# Engineering a Nanobody Against an HNH Domain-Containing Protein

The target was an HNH domain-containing protein from Bacteroidota, possibly a single domain of it.

Target sequence: MMTENQIEFLRLHIIEQENYENIAEMLAVDRSTLSAWYEELKEERLAIAAIRNLWGRKKIKMEFSDFYKWYNSQDRNCLYCEITENEIKELIDTGRLQTKRLATRGKKLELDRKQPDLEYDDFNNLALACYWCNNAKTDTFSEEEFFKVGKVFKDIWKQRLAENKI

Starting nanobody, numbered sequentially along the chain: QLQLVESGGGLVQPGGSLRLSCEASGFTFRFNDMGWYRQAPGKQRELVAYITSKGSTNYADSVKGRFTISRDNAKNTVYLQMNSLRPEDTAIYYCAKYYLLLGFRYVDYWGKGTPVTVSS

This is the structural model for those sequences.
Amino acid sequence: MMTENQIEFLRLHIIEQENYENIAEMLAVDRSTLSAWYEELKEERLAIAAIRNLWGRKKIKMEFSDFYKWYNSQDRNCLYCEITENEIKELIDTGRLQTKRLATRGKKLELDRKQPDLEYDDFNNLALACYWCNNAKTDTFSEEEFFKVGKVFKDIWKQRLAENKI
Amino acid sequence: QLQLVESGGGLVQPGGSLRLSCEASGFTFRFNDMGWYRQAPGKQRELVAYITSKGSTNYADSVKGRFTISRDNAKNTVYLQMNSLRPEDTAIYYCAKYYLLLGFRYVDYWGKGTPVTVSS
């Protein structure tokens, strides 16, 4: 479990991109302590880096620090069918969800624009969606239309989750 | 400049009510979890209630059923409605802003506090 100073280090260095000299002064620690935390917290900083890569790849118009706050404020479930990342993992691990696509996509929720013809410049137009909903909706269906499709996916996922492999 | 400005404290009789407000600025309020803490003389600061950016609430056992935390994102304001006040609720009440990183929530900014005194 990270200490408050370690969490603050990740925020200042990885998210705000502050330099070590300033962070050492702000937290009243040695630079060697920061270097040790950098190595110790590798998994944590790679998790943040994945969100920064998403932000860059989608050419998000908002500042990264604001996008990161927005991203953390989101439930980890699909907007349309409500499946969670934990539920997707359970289905995959028990063989109740199989596809060749899992080598590249499907394990994590994806960033979706509710109105797909708009830019990535308004947090109110952003949501998380599972691969199957995102891939089926594309730019073809309205948000309202796709909620109807999402209900069918939700029922299918519920049935699979309830069909205990044991 | 990041600021949290509490108001609404004061002197009240047991059984009475007060509504605290905390007006926030200098950060994107709607994305942040917010909280109310209190500190009585000679005691440690303790959580009273918090409210997530999505509106989910959590209360200390000592205030459940009597206090209600709420937020208004259009006004960048968090509220604490305190009903059925008791002398043991006497404290300085602090607004708190949380930072959330990788699922860990910690207070990264405190307000100046607003005093509440409950006595006859």

All structures and binding outcomes here were predicted by computer, and none was measured.

## CDR1 and the region around target Lys69

Design 1 introduced F31L and L100V, which seemed to raise predicted affinity over the starting nanobody. In CDR1, Phe31 had rested against target Lys69, Trp70 and Phe123; the smaller Leu31 kept both aromatic partners and traded Lys69 for Asp66. In CDR3, Leu100 had touched target Asn72 and formed a backbone hydrogen bond with it, whereas Val100 found no lasting partner. Elsewhere, binder Thr28 gained a hydrogen bond to target Asp66, and binder Arg30 lost one to target Asn124. Neither substitution could be credited alone. This design became the reference, the best so far, against which the next was judged.

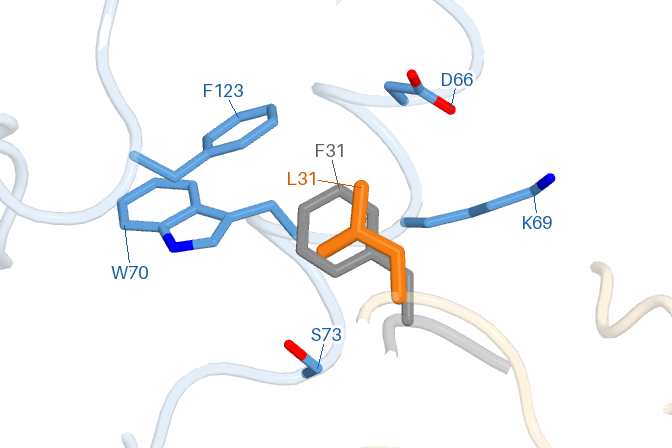
F31L beside target Asp66, Lys69, Trp70 and Phe123, with the old side chain gray, the new one orange and target residues blue. The close-ups each come from a single predicted structure, whose polar contacts are dashed; a bond that most other predictions lack is treated as absent in the text.

Design 2 added N32D, and the model predicted tighter binding. Binder Asn32 had hydrogen-bonded to target Lys69, and Asp32 lay against that lysine in a salt bridge. Binder Leu31 also came into contact with it. Aspartate is nearly the same size as asparagine, so the gain probably came from pairing opposite charges. This became the reference.

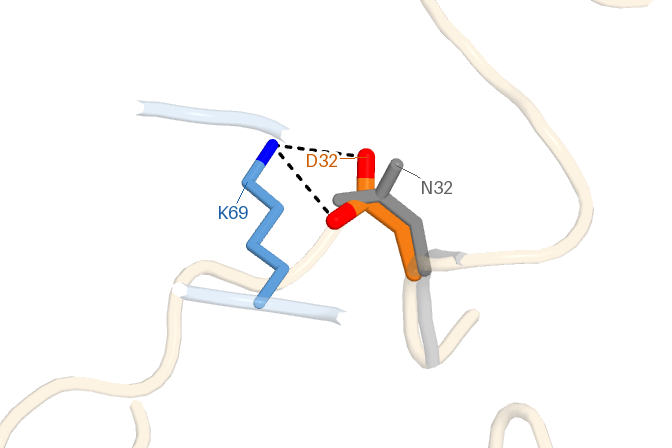
N32D beside target Lys69.

## CDR3 near target Arg11

When Y99F and F104L were introduced in design 3, the modelled complex was about as tight as before. Binder Phe99 kept the tyrosine's contacts with target Arg11 and Lys69 and added Ile15 and Tyr68. Binder Leu104 met target Ile7, as Phe104 had. The broader contact brought no clear advantage, and the reference stood.

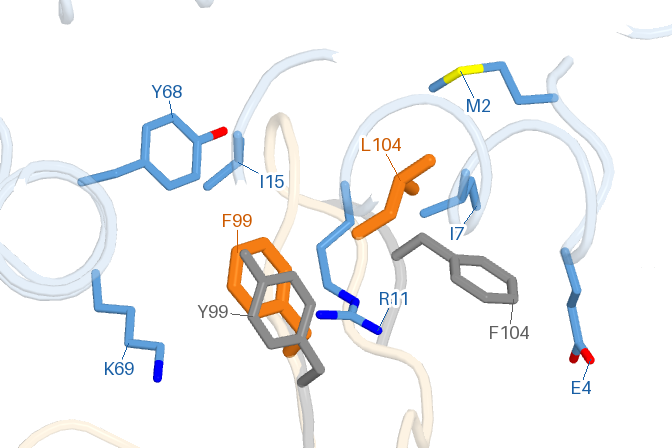
Y99F and F104L with target Ile7, Arg11, Ile15, Tyr68 and Lys69.

Design 4, with Y98F and Y99F, appeared to leave predicted affinity about where it was. Binder residue 98 had no consistent partner on the target with either side chain, while Phe99 again reached target Ile15 alongside Arg11 and Lys69. Neither substitution was kept.

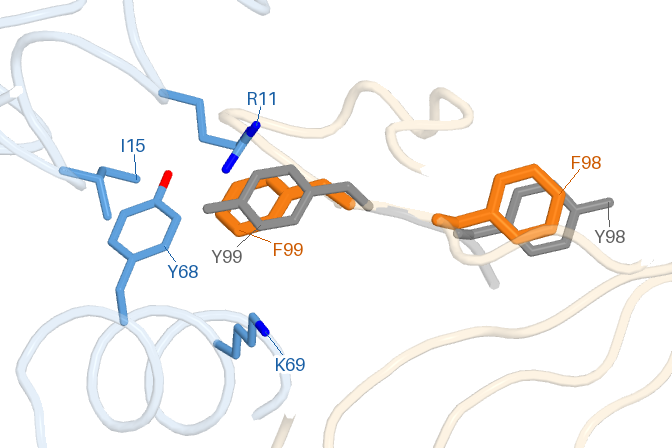
Y98F and Y99F with target Arg11, Ile15, Tyr68 and Lys69.

With Y99F alone, design 5 showed essentially steady computed binding. The ring still lay against target Arg11 and Lys69 and now touched Tyr68. Target Arg11 lost both its salt bridge to binder Asp108 and its unfavorable closeness to binder Lys97, changes that may have offset each other. The hydroxyl of Tyr99 seemed dispensable, and design 2 remained the reference.

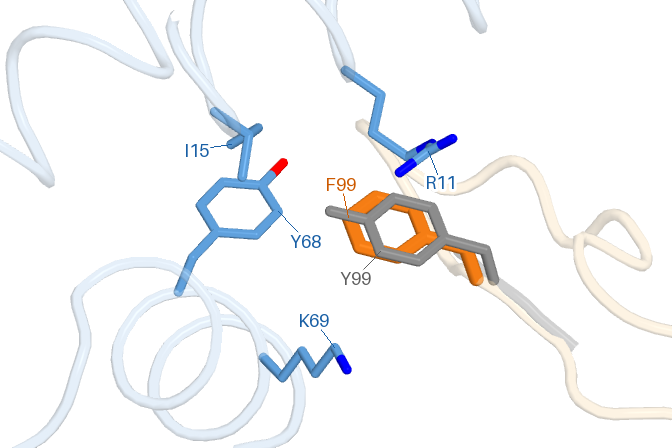
Y99F with target Arg11, Ile15, Tyr68 and Lys69.

## Charged contacts across the three loops

When design 6 introduced D32A and F104G, the predicted complex was far weaker. Alanine could not supply the salt bridge from binder Asp32 to target Lys69, and glycine removed the ring that had covered target Ile7. Either loss could have mattered, but the model could not place the nanobody reliably, so there were no new contacts to inspect. The pair was discarded.

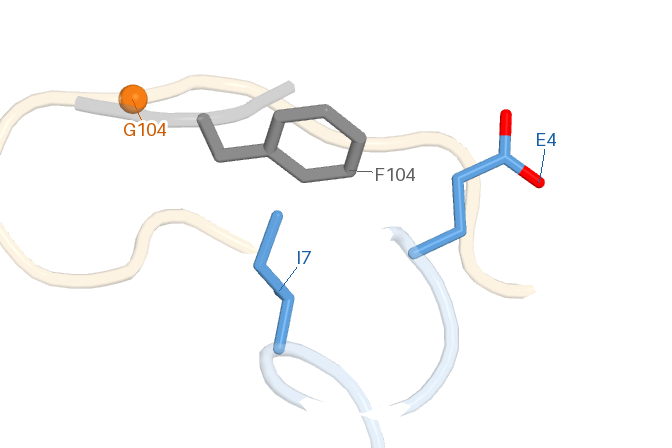
F104G with target Glu4 and Ile7.

Design 7 combined L31I and K97Y, which seemed to leave predicted affinity much lower. Binder Leu31 had nestled among target Asp66, Lys69, Trp70 and Phe123, while binder Lys97 had sat near the like charges of target Arg11 and Lys69. Relieving that repulsion might have helped, but perhaps the tyrosine's bulk or the branching of isoleucine fitted poorly. With no trustworthy structure the cause stayed open, and the reference was unchanged.

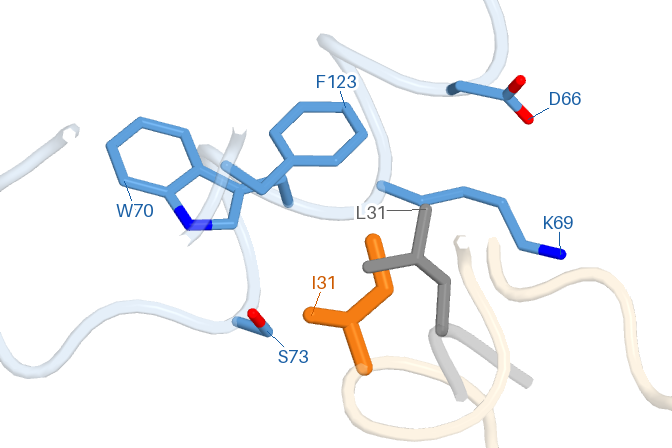
L31I with target Asp66, Lys69, Trp70 and Phe123.

Introducing R30V, K97S and Y106W in design 8 gave much looser predicted binding. Binder Arg30 had only grazed target Phe123, but binder Tyr106 had leaned on target Ile7 and hydrogen-bonded to Glu8 and Arg11. Tryptophan might not have reproduced those bonds, and the removal of binder Lys97, shared with design 7, was another suspect. Again no dependable arrangement emerged, and nothing was carried forward.

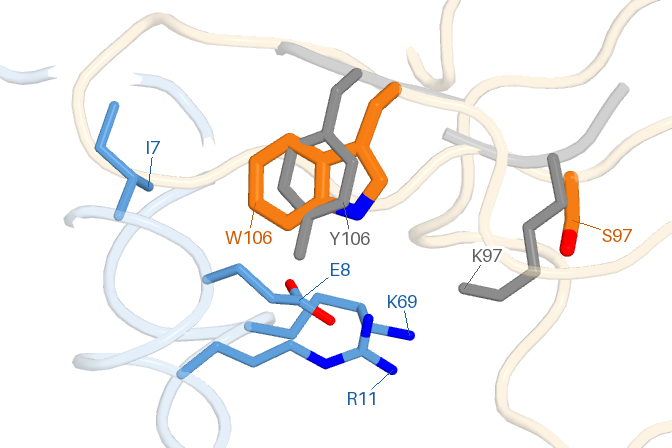
Y106W and K97S with target Ile7, Glu8, Arg11 and Lys69.

When D32E, K54R, Y99F and D108N entered in design 9, the computed complex was weaker. Binder Glu32 preserved the salt bridge to target Lys69, and Arg54 in CDR2 preserved the one to target Asp75. Neutral Asn108, however, gave up the binder's bridge to target Arg11. Binder Phe99 left target Lys69 to lie against Ile7, Arg11 and Ile15, while binder Leu101 and Phe104 lost target Ile15 and Ile7, respectively. Several conservative substitutions may together have unsettled CDR3, and the set was dropped.

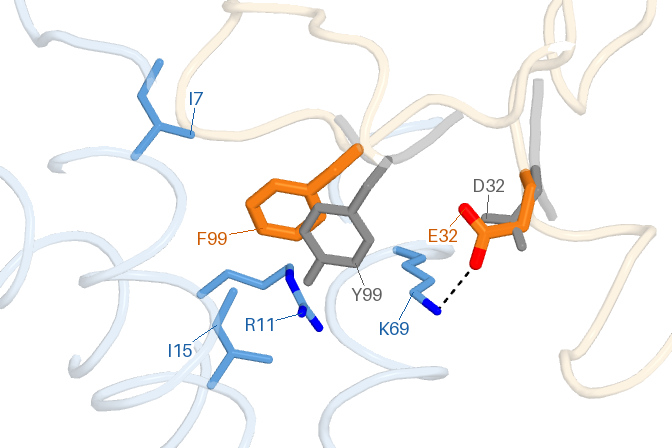
Y99F and D32E with target Ile7, Arg11, Ile15 and Lys69.

## CDR3 along the target's N-terminal helix

Design 10 carried L101K and Y106L, which appeared to lower predicted affinity greatly. Binder Leu101 had occupied a largely nonpolar patch formed by target Ile7, Leu10, Arg11, Ile15 and Tyr68. The nanobody now docked differently, with Lys101 retaining only Ile7 and forming a salt bridge to target Glu4. Binder Leu106 touched target Met2 and Ile7 without the tyrosine's hydrogen bonds. A charge probably suited the patch poorly, and design 2 stayed the reference.

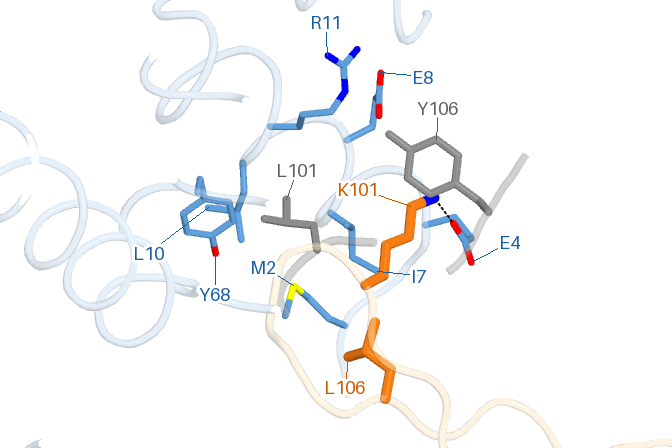
L101K and Y106L with target Met2, Glu4, Ile7, Leu10, Arg11 and Tyr68.

With Y99W, F104K and Y106L, design 11 showed tighter modelled binding. The larger ring of binder Trp99 spanned target Ile15 as well as Arg11 and Lys69, and binder Lys97 was no longer close to target Arg11. Binder Lys104 still met target Ile7, presumably through its hydrocarbon stem, while Leu106 lay against target Glu4 and Ile7 and lost the hydrogen bonds. Tryptophan was a plausible, though unisolated, source of the gain. The tolerance of Leu106 also pointed to Lys101 as the main liability in design 10. Design 11 became the reference.

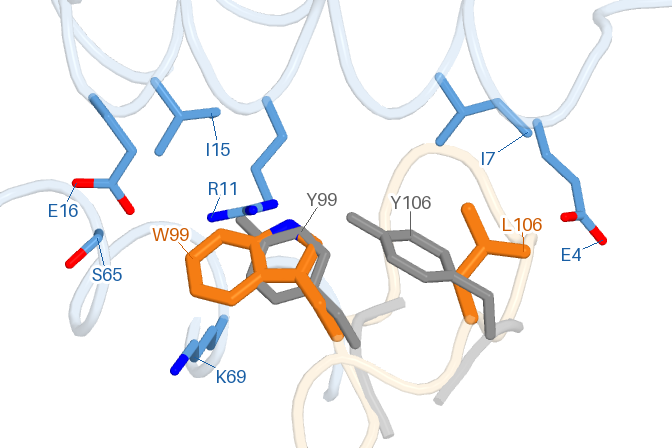
Y99W and Y106L with target Glu4, Ile7, Arg11, Ile15 and Lys69.

When design 12 added K54R, L101I, L106Y and D108N, the predicted complex was tighter. The binder's restored Tyr106 lay along target Glu4, Ile7 and Glu8 and hydrogen-bonded to Glu8. Binder Asn108 bonded to the same glutamate in place of the old salt bridge to target Arg11. Binder Ile101 kept target Ile7 and Arg11 and exchanged Leu10 and Tyr68 for Ile15, while its neighbor Leu102 gained a backbone hydrogen bond to target Tyr68. Binder Arg54 maintained the bridge to target Asp75.

All four substitutions passed into the new reference. K54R and D108N had also appeared in the less favorable design 9, a reminder that a combination's outcome cannot be assigned to each of its members.

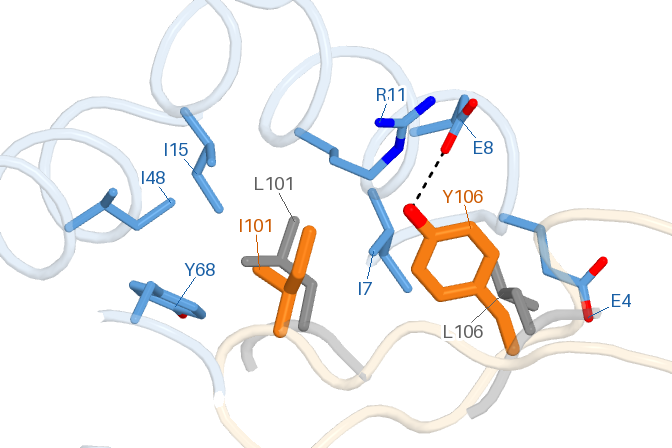
L101I and L106Y with target Glu4, Ile7, Glu8, Arg11, Ile15 and Tyr68.

## The partners of target Lys69 and Glu8

In design 13, L31Y and Y106E seemed to leave predicted affinity far lower. Tyrosine may have been too large or polar for the place binder Leu31 had held beside target Trp70 and Phe123. Glutamate at binder position 106 put a negative charge where the ring had met target Glu4 and Glu8, inviting repulsion. The model settled on no reliable complex to confirm either idea, and both substitutions were rejected.

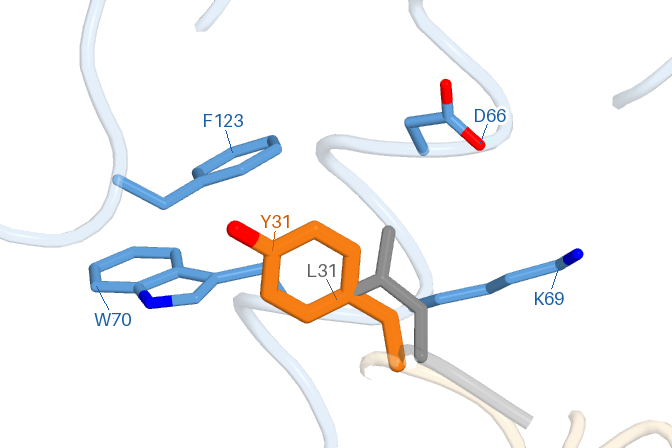
L31Y with target Asp66, Lys69, Trp70 and Phe123.

Introducing D32A and N108S in design 14 produced much looser computed binding. Neither shortened side chain stayed in contact, so the salt bridge to target Lys69 and a hydrogen bond to target Glu8 disappeared. The nanobody shifted, and its Leu31 no longer rested against target Asp66 and Lys69, although it gained a backbone hydrogen bond to the latter. Together with designs 2 and 6, this suggested that binder Asp32 was an anchor. The reference stood.

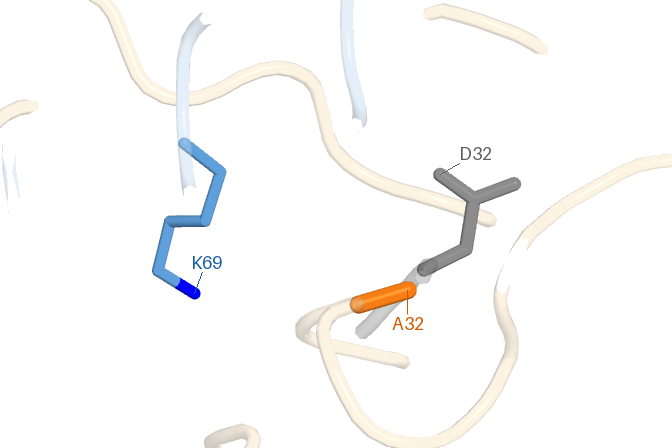
D32A beside target Lys69.

## The CDR3 tip and the interface rim

When I101W, L102N and Y106K were introduced in design 15, the modelled complex was far weaker. Binder Trp101 left target Arg11 and Ile15 and spread over Met2, Ile7, Leu10, Glu44, Ile48 and Tyr68. Binder Asn102 lost the leucine's contact with target Glu44 and its backbone bond to Tyr68, and binder Lys106 retained only target Glu4. The tryptophan's wide reach apparently did not repay these losses, and the design was set aside.

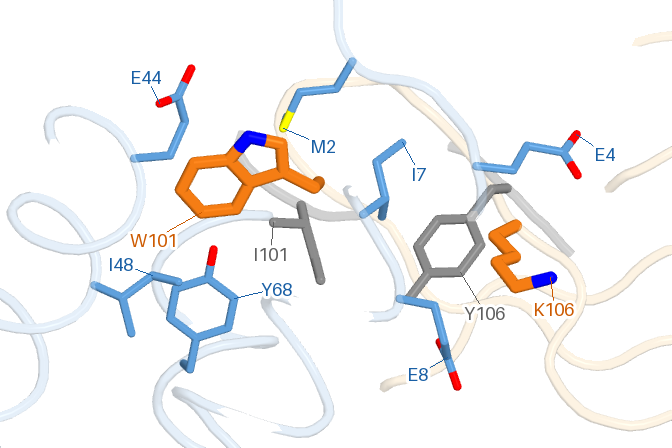
I101W and Y106K with target Met2, Glu4, Ile7, Glu8, Glu44, Ile48 and Tyr68.

Design 16 combined T28K, S53N, R54Y and I101F, which appeared to reduce predicted affinity sharply. Binder Lys28 formed a salt bridge with target Asp66, Asn53 hydrogen-bonded to target Ser73, and Tyr54 replaced the bridge to target Asp75 with hydrogen bonds. Meanwhile the nanobody shifted: its Phe101 moved to target Met2, Leu10, Ile48 and Tyr68, and its Trp99 lost target Ser65 and Lys69. The ring at 101 or the lost charge at 54 may have outweighed the new polar contacts. None of the four was kept.

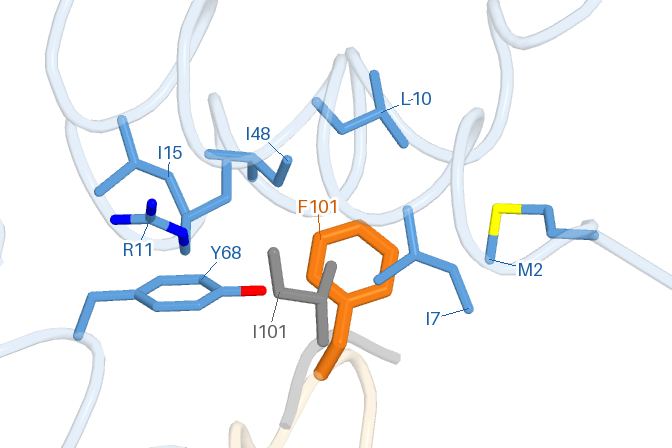
I101F with target Met2, Leu10, Arg11, Ile15, Ile48 and Tyr68.

With W99F, I101L and N108T, design 17 showed roughly steady predicted binding. Binder Phe99 exchanged target Ser65 and Lys69 for Ile7, Leu101 moved to target Met2, Glu44 and Ile48, and Thr108 merely brushed target Ile7 and Glu8. As the nanobody shifted, its Val100 took over from Leu102 in making a backbone hydrogen bond to target Tyr68. The contacts did not clearly explain why this rearrangement was tolerated, but a shift was evidently not always costly. The reference was retained.

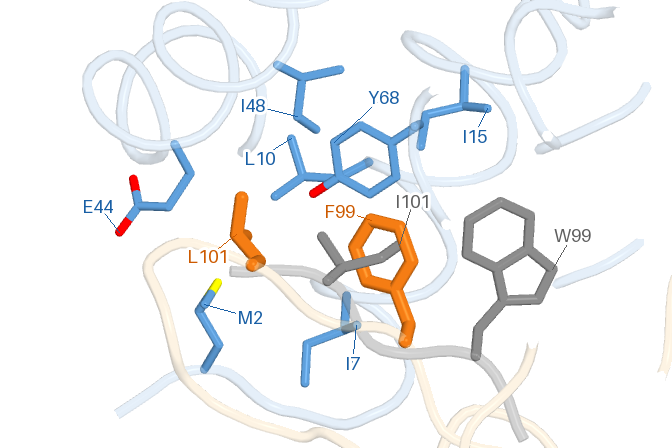
W99F and I101L with target Met2, Ile7, Ile15, Glu44, Ile48 and Tyr68.

## The whole interface

Design 12 was the best overall, with a confidently modelled interface and far better predicted binding than the starting nanobody. It carried F31L, N32D, K54R, Y99W, L100V, L101I, F104K and D108N.

Final sequence: QLQLVESGGGLVQPGGSLRLSCEASGFTFRLDDMGWYRQAPGKQRELVAYITSRGSTNYADSVKGRFTISRDNAKNTVYLQMNSLRPEDTAIYYCAKYWVILGKRYVNYWGKGTPVTVSS

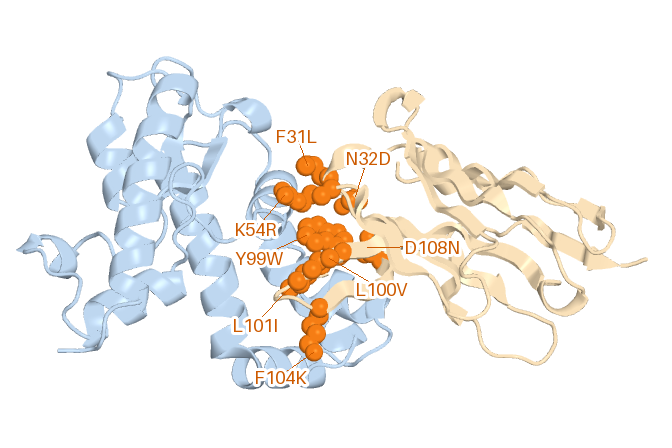
The final complex, with the target pale blue, the binder pale orange and the side chains that differ from the start as orange spheres.

In CDR1, the predictions favored aspartate at 32 facing target Lys69, the only gain traced to a single substitution, and leucine at 31 against target Trp70 and Phe123. In CDR2, the favored designs had lysine or arginine at 54 for target Asp75. In CDR3, they had an aromatic ring at 99, tryptophan in the best, and leucine or isoleucine at 101, together covering target Ile7, Arg11 and Ile15. Binder Leu102 beside target Glu44 and Tyr68, and the hydrogen bonds from binder Tyr106 and Asn108 to target Glu8, rounded out the best interface.

The predictions disfavored designs with alanine at binder position 32, isoleucine or tyrosine at 31, a charge or aromatic ring at 101, a charge at 106, or a replacement for Lys97. Each of these was tested only alongside other substitutions, so its individual cost remained an inference.